Researcher: The target is the alpha subunit of ADP-forming succinate-CoA ligase.

Target sequence: MILLNEKTRAIVQGITGRQGSFHTKKMLEAGTKIVGGVTPGKGGQEVHGVPVFDTVKEAVDETNANASVIFVPAPFAKDAVFEAMDSGIELIVVITEHIPVHDTMEFVNYAEDYGAKIIGPNTPGIASPKVGKLGIIPMEVLSEGNVGIVSRSGTLTYEVANQIKSFGVSTCVGIGGDPIVGLSYVDILKMFEEDKETEAVVLIGEIGGSAEERAAEYIKEMSKPVIAYIAGRSAPEGKRMGHAGAIIEGGKGTAKSKMEALKKAGAYVANSIIDIPKILEEIL

Starting minibinder sequence: MTVLEKLAHNMRFSIRYVRNAVENIEEDPELLKDEEYFGDVGALLKYGEKLIKAAEQVPELADELEELKELYDALKKMYDEAKAKRY

Folding the sequences together gives this model.
Amino acid sequence: MILLNEKTRAIVQGITGRQGSFHTKKMLEAGTKIVGGVTPGKGGQEVHGVPVFDTVKEAVDETNANASVIFVPAPFAKDAVFEAMDSGIELIVVITEHIPVHDTMEFVNYAEDYGAKIIGPNTPGIASPKVGKLGIIPMEVLSEGNVGIVSRSGTLTYEVANQIKSFGVSTCVGIGGDPIVGLSYVDILKMFEEDKETEAVVLIGEIGGSAEERAAEYIKEMSKPVIAYIAGRSAPEGKRMGHAGAIIEGGKGTAKSKMEALKKAGAYVANSIIDIPKILEEIL
Amino acid sequence: MTVLEKLAHNMRFSIRYVRNAVENIEEDPELLKDEEYFGDVGALLKYGEKLIKAAEQVPELADELEELKELYDALKKMYDEAKAKRY
Repeated sequence: MILLNEKTRAIVQGITGRQGSFHTKKMLEAGTKIVGGVTPGKGGQEVHGVPVFDTVKEAVDETNANASVIFVPAPFAKDAVFEAMDSGIELIVVITEHIPVHDTMEFVNYAEDYGAKIIGPNTPGIASPKVGKLGIIPMEVLSEGNVGIVSRSGTLTYEVANQIKSFGVSTCVGIGGDPIVGLSYVDILKMFEEDKETEAVVLIGEIGGSAEERAAEYIKEMSKPVIAYIAGRSAPEGKRMGHAGAIIEGGKGTAKSKMEALKKAGAYVANSIIDIPKILEEIL
Repeated sequence: MTVLEKLAHNMRFSIRYVRNAVENIEEDPELLKDEEYFGDVGALLKYGEKLIKAAEQVPELADELEELKELYDALKKMYDEAKAKRY
């Protein structure tokens, strides 16, 4: 498993909000070590038995937290990420959608200086079935196993995870659907290549941008097999597919362009989701 | 960290949160119509008040205190105006 493991001790920033409270309950039910929550002005409260602090620094000092999942509203998200990084949090999962691109550029640019890894923004988060989840991935579509999943698609990730349930998942990572994200496909693929539990990786892409083509460059160097599926294959040029990162511009970001790059890199390109488990059966 | 260092740390982040809230609301006053955001601004103001009181007797934090007070007053005015419109 990568990033989320048995040493992970997480806080929830925005724990007192509707989504933060709801998903804290779900993460606890999944077995995740949620050790605290943070909402300025609400220190001393509890949410689902989890103590709430005014600041991330107070939470870290009291609980030895090393991860944070962020559910704060978009206008506060940048400040929440900087607070986590400055307090020594090593893994930051940014669920929040609609964060201004400039705000994302700021906190992503400084993450390395703070020694932090950022998943998202606009992600369902991360799940390692042996230990739980940070975010909103429904655990019922997952089982323990040896297939890594890396995706920037929201809805298809759950369907693919369910289709490969007989093989099981080591870690499922949503890198996020925004134009700028923290950890990239390449970053996640490197971690899966080194992970002893992961024997194959499913890469779920979408039309738009060039992230999958860049991932293909690294895939050429990998020893572990990659099965790729690209969503949005019938979208016309210039059409939005539900998030800003799915916009096709100037002949770049097409499903054809991405599939060609991935196939040339040695990935097994699936034509439909139901083909993914068939490919896995042949190569594992 | 010492007590002074912890207070300075918390004031620095409160200053960032309050400044950002003021700037965002100035650009989009509709943000205060959202119930969750409105509640979070209220909580931020409550915490800012605690920090201002703690720092009033700490000369080493006079610059931070002045900055936080200015931002707090600006945000509180926006908040109180929005609150009055809800009734």

Modeller: However believable they seem, the structures and binding effects here are all computed, not measured.

Researcher: What does Asn10Leu do, in the binder's first helix?

Modeller: Asn10 only grazes the target's Thr55. The swap is predicted to diminish binding sharply, so the starting design remains our template, the best so far. No reliable bound arrangement emerges with leucine. The site may need a polar side chain, but so faint a contact does not explain the loss.

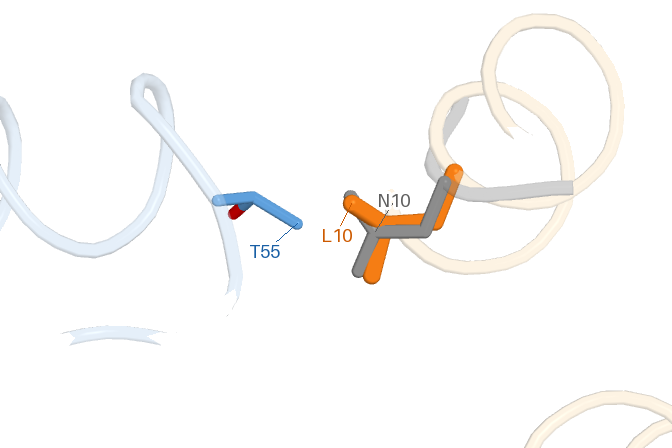
Asn10Leu is overlaid on the earlier pose, with the old side chain in gray, the new one in orange and target Thr55 in blue. In every panel, a dashed line is a polar contact in that particular model; some don't hold up in repeat predictions, and the text doesn't count them.

Researcher: And Tyr17Trp, further along that helix?

Modeller: Tyr17 rests against target Phe76 and Asp79, and hydrogen-bonds to Glu83 and the backbone of Asp79 and Ala80. With tryptophan, predicted affinity is far lower than the template's, and the binder's placement becomes uncertain. A larger ring system without the hydroxyl probably cannot reproduce those bonds.

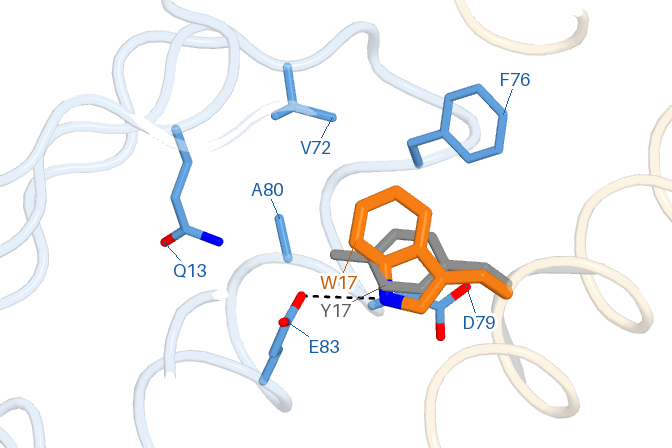
Tyr17Trp is shown among target Phe76, Asp79, Ala80 and Glu83.

Researcher: What about Lys50Phe, in the third helix?

Modeller: Lys50 forms a salt bridge with target Asp54. This design ranks far worse and has no dependable pose. Phenylalanine offers the aspartate no opposite charge, which is the likely cost.

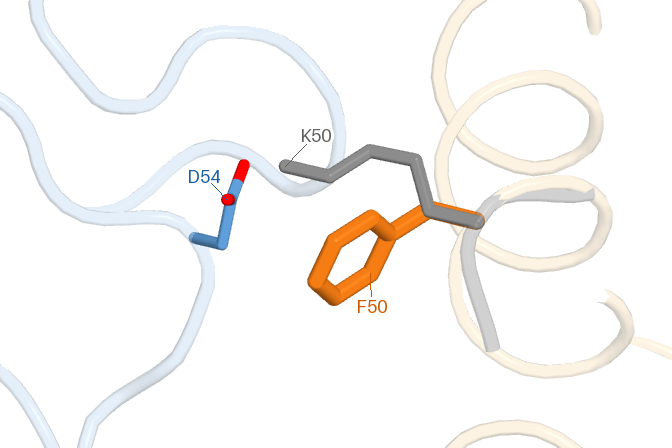
Lys50Phe is superimposed on the earlier pose beside target Asp54.

Researcher: How does Leu44Phe fare?

Modeller: Leu44, also in the third helix, lies against target Phe76. The calculation strongly disfavors the swap and cannot place the binder with confidence. Both side chains are hydrophobic, so I suspect shape: a rigid ring may not fit where leucine does.

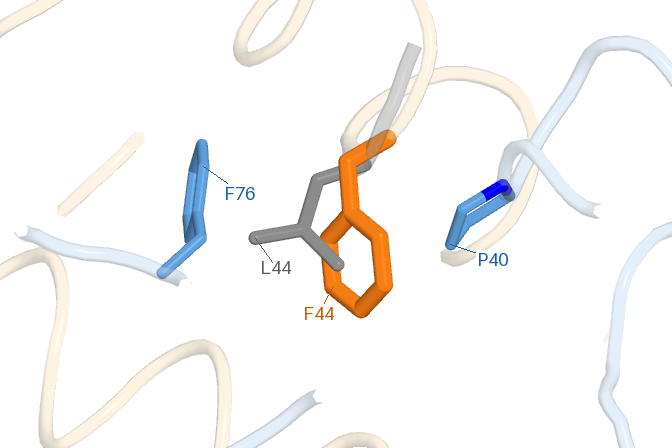
Leu44Phe is laid over the earlier pose with target Pro40 and Phe76.

Researcher: What happens with Asp40Ile/Ala43Lys?

Modeller: On that same helix, Asp40 leans on target Phe76, and Ala43 on target Lys42. The predicted effect is strongly negative, leaving no trustworthy complex to inspect. The new lysine might repel Lys42, or the branched isoleucine might crowd Phe76, but the swaps come together and neither can be singled out.

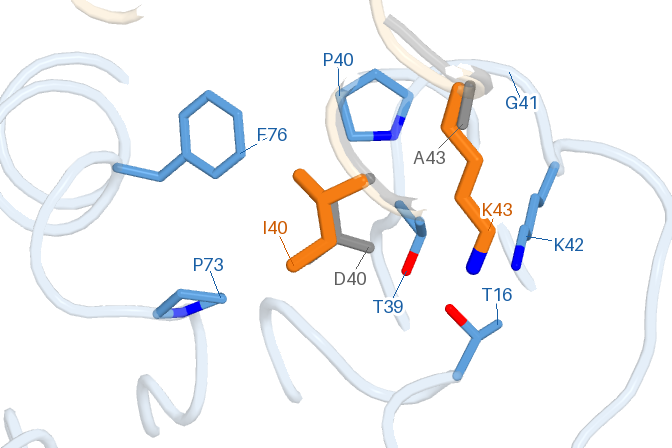
Asp40Ile/Ala43Lys is overlaid on the earlier pose near target Lys42, Pro73 and Phe76.

Researcher: And the pair Arg16Glu/Ala84Glu?

Modeller: Arg16, in the first helix, makes a salt bridge to target Asp79 and touches Phe82. Ala84, in the fourth, has no lasting contact with the target. The pair ranks far below the template, which is still the starting design. Its pose is unresolved. Putting a negative charge opposite Asp79 is a plausible cause, though Ala84Glu could contribute too.

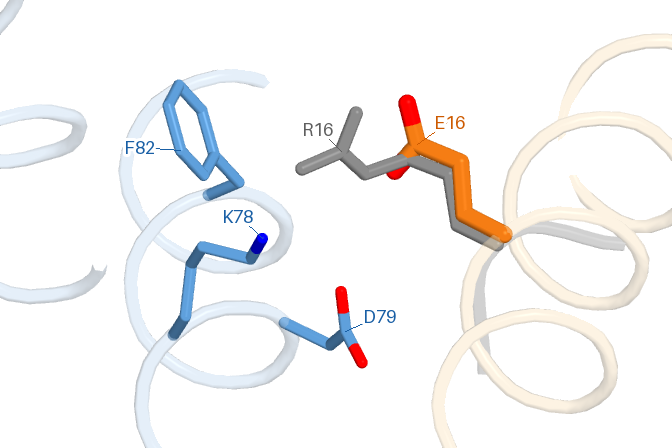
Arg16Glu is set on the earlier pose with target Lys78, Asp79 and Phe82.

Researcher: What comes of His9Phe/Glu36Asp?

Modeller: His9, in the first helix, sits against target Lys57, while Glu36, in the third, brushes target Gly17, Arg18 and Pro73. Together the swaps are predicted to boost binding, and this design becomes the template.

Phe9 keeps the Lys57 contact and also reaches target Asp86, while Asp36 lightly touches Gly17 and Arg18. Elsewhere, binder Tyr17, Ala21 and Asn24 gain packing against target Ala80, Phe76 and Pro75, respectively. Binder Asn20 loses its hydrogen bond and packing with Asp79, and Asn24 its bond to the Pro75 backbone. Broader packing may outweigh those losses, but this design cannot divide the credit between the swaps.

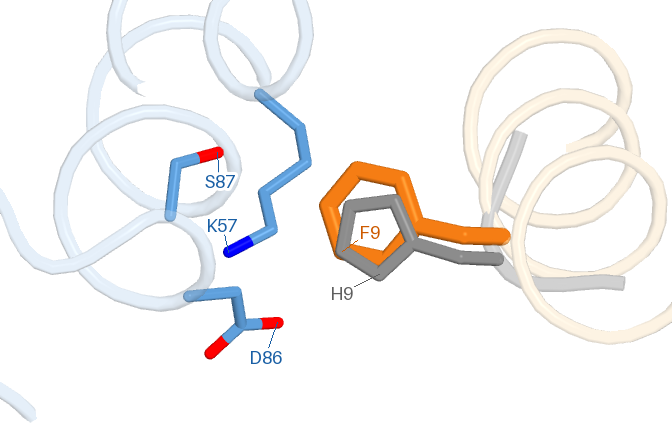
His9Phe appears with target Lys57, Asp86 and Ser87.

Researcher: What about Arg12Lys/Ser14Ala, both in the first helix?

Modeller: In the template, Arg12 forms a salt bridge with target Asp86, and Ser14 has no consistent partner on the target. Predicted affinity is higher, so both swaps carry forward. Lys12 keeps the bridge, Ala14 still makes no regular contact, and binder Tyr47 loses touch with target Thr55. These contacts do not explain the gain. Alanine favors helices and might steady this one, but its effect is not isolated.

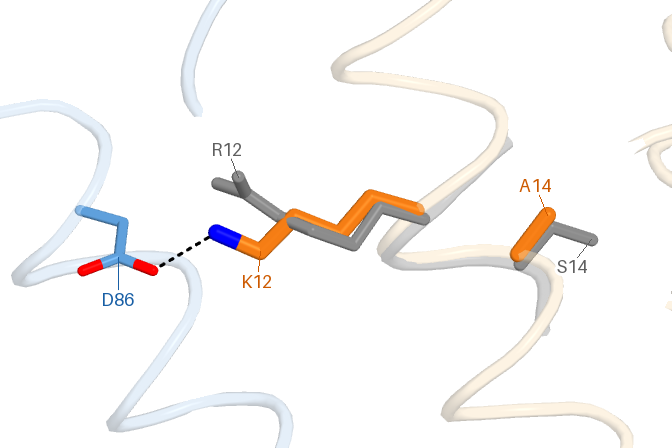
Arg12Lys/Ser14Ala is shown with target Asp86.

Researcher: How does Glu35Lys compare?

Modeller: Glu35, in the third helix, just reaches target Arg18. The design ranks worse, so the template stays. Lys35 makes no sustained target contact, and binder Tyr17 loses its packing against Phe76. Reversing the charge probably turns a weak attraction to Arg18 into repulsion.

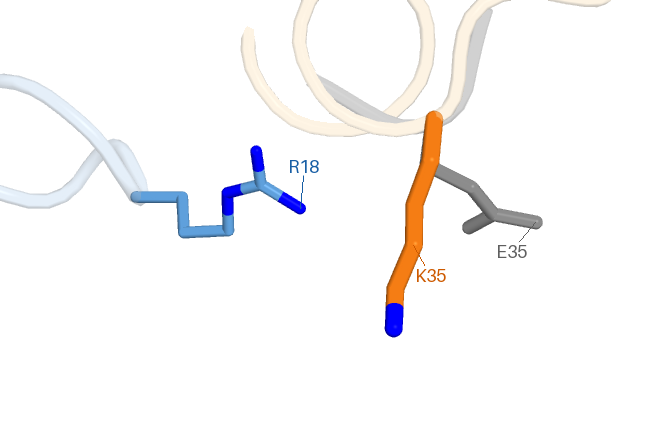
Glu35Lys is drawn alongside target Arg18.

Researcher: And Gly39Glu, a turn further on?

Modeller: Gly39 has no stable contact with the target. Here the predicted effect is positive, and Glu39 joins the template. It touches target Lys42 only lightly. Loose attraction to that lysine could help, as could replacing a flexible glycine within a helix.

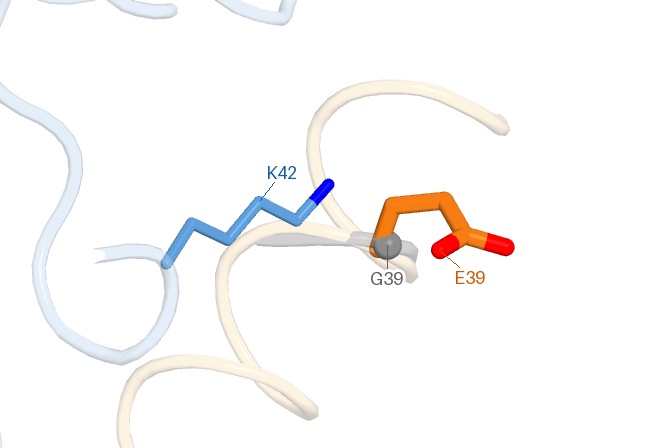
Gly39Glu is seen with target Lys42.

Researcher: What does Phe13Glu do?

Modeller: From the first helix, Phe13 nestles against target Phe82, Glu83 and Asp86. Glutamate there is predicted to diminish binding greatly, with no convincing bound structure. It likely costs the ring's packing while also bringing a negative charge up to acidic neighbors.

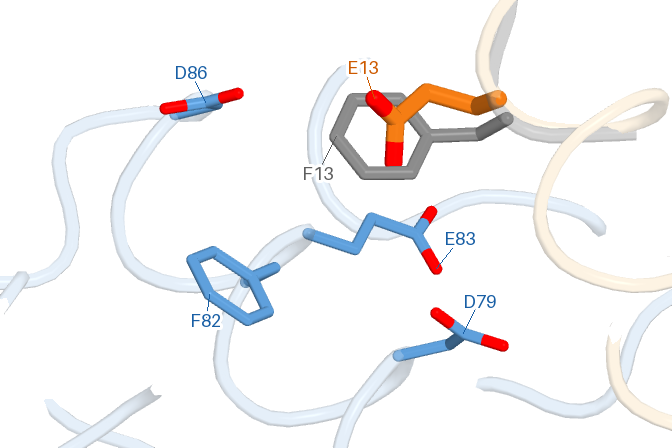
Phe13Glu is superimposed on the earlier pose among target Asp79, Phe82, Glu83 and Asp86.

Researcher: What about Asp36Glu, which restores the starting residue?

Modeller: In the current template, Asp36 forms a salt bridge with target Arg18. The reversal is disfavored by the calculation, so aspartate stays. Glu36 instead lies against target Gly17 and hydrogen-bonds to the Arg18 backbone, while binder Tyr17 and Val41 both lose packing with Phe76. The shorter side chain seems to place its charge better without disturbing the rest, which suggests that it contributed to the earlier paired gain.

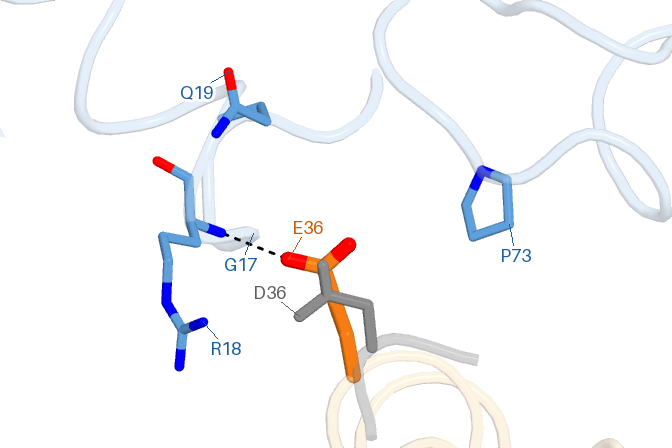
Asp36Glu appears near target Gly17, Arg18, Gln19 and Pro73.

Researcher: How does Lys12Pro/Glu39His fare?

Modeller: Lys12 pairs with target Asp86, and Glu39 skims target Lys42. Predicted affinity is much lower, and neither swap is kept. The binder adopts a different pose, with Pro12 against target Pro40 and His39 against target His102. Proline may distort the first helix, and both swaps remove a complementary charge, so the blame cannot be assigned to either alone.

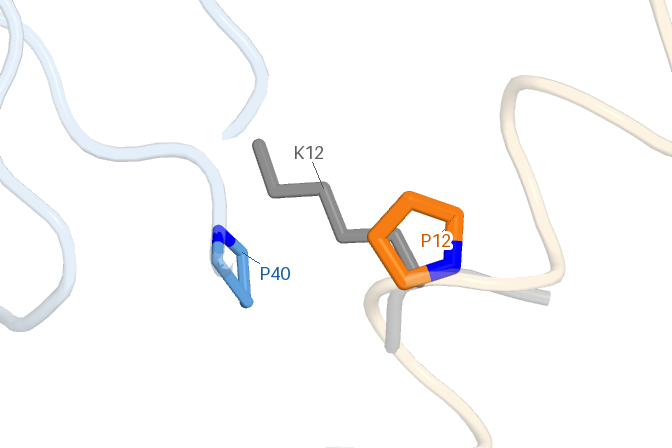
Lys12Pro is shown near target Pro40, with the old binder laid onto the new pose.

Researcher: And Phe9Tyr?

Modeller: Phe9 rests on target Lys57 and Asp86. Tyrosine is favored by the calculation and enters the template. It stays against Lys57 and makes hydrogen bonds to target Asp86 and Ser87. Since the hydroxyl is the only addition, those bonds probably account for the gain.

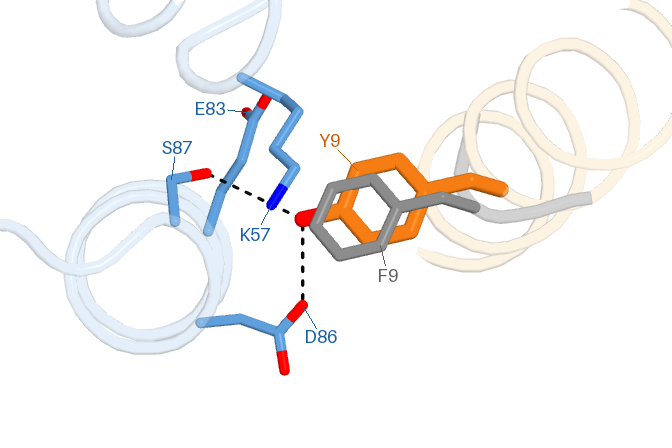
Phe9Tyr is drawn with target Lys57, Glu83, Asp86 and Ser87.

Researcher: What happens with Lys50Tyr?

Modeller: Lys50 still has its salt bridge to target Asp54. The design ranks far worse, so lysine remains. Tyr50 finds no steady partner on the target. Taken with the phenylalanine result, this suggests that the position needs its positive charge, and that a hydroxyl on the ring is no substitute.

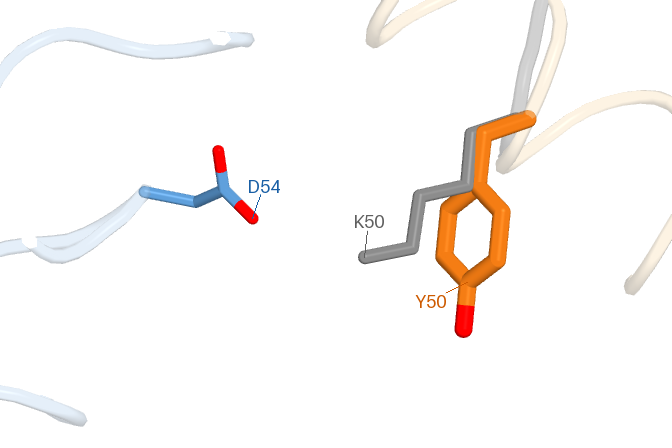
Lys50Tyr is shown with target Asp54.

Researcher: Which design is best overall?

Modeller: The one carrying His9Tyr/Arg12Lys/Ser14Ala/Glu36Asp/Gly39Glu. It ranks far better than the start, and its interface is predicted with confidence.

Final sequence: MTVLEKLAYNMKFAIRYVRNAVENIEEDPELLKDEDYFEDVGALLKYGEKLIKAAEQVPELADELEELKELYDALKKMYDEAKAKRY

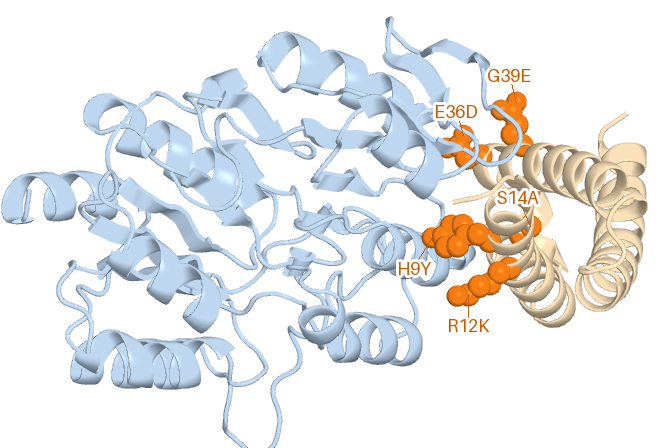
The whole final complex has the target in pale blue and the binder in pale orange, with side chains that differ from the start as orange spheres.

Researcher: So what does this target want from a binder?

Modeller: On the binder's first helix, the predictions favor a row of aromatic residues: Tyr9 bonding to target Asp86 and Ser87, Phe13 lying against Phe82, and Tyr17 combining packing on Phe76 with hydrogen bonds around Asp79, Ala80 and Glu83. The target's Pro75 and Phe76 form a hydrophobic hub, met by binder Asn20, Asn24, Leu31, Tyr37, Asp40, Val41 and Leu44. Binder Ala43 and Tyr47 cover the target loop from Pro40 to Lys42.

Around that core, the predictions favor complementary charges: binder Arg16 and Lys50 opposite target Asp79 and Asp54, and acidic residues at binder positions 35, 36 and 39 near target Arg18 and Lys42, with the shorter aspartate at 36.

They disfavor tryptophan at binder position 17, phenylalanine at 44, aromatic rings at 50, glutamate at 13, lysine at 35 and leucine at 10. Less certainly, because the evidence comes from paired swaps, they also argue against proline in the first helix and like charges facing target Asp79 or Lys42.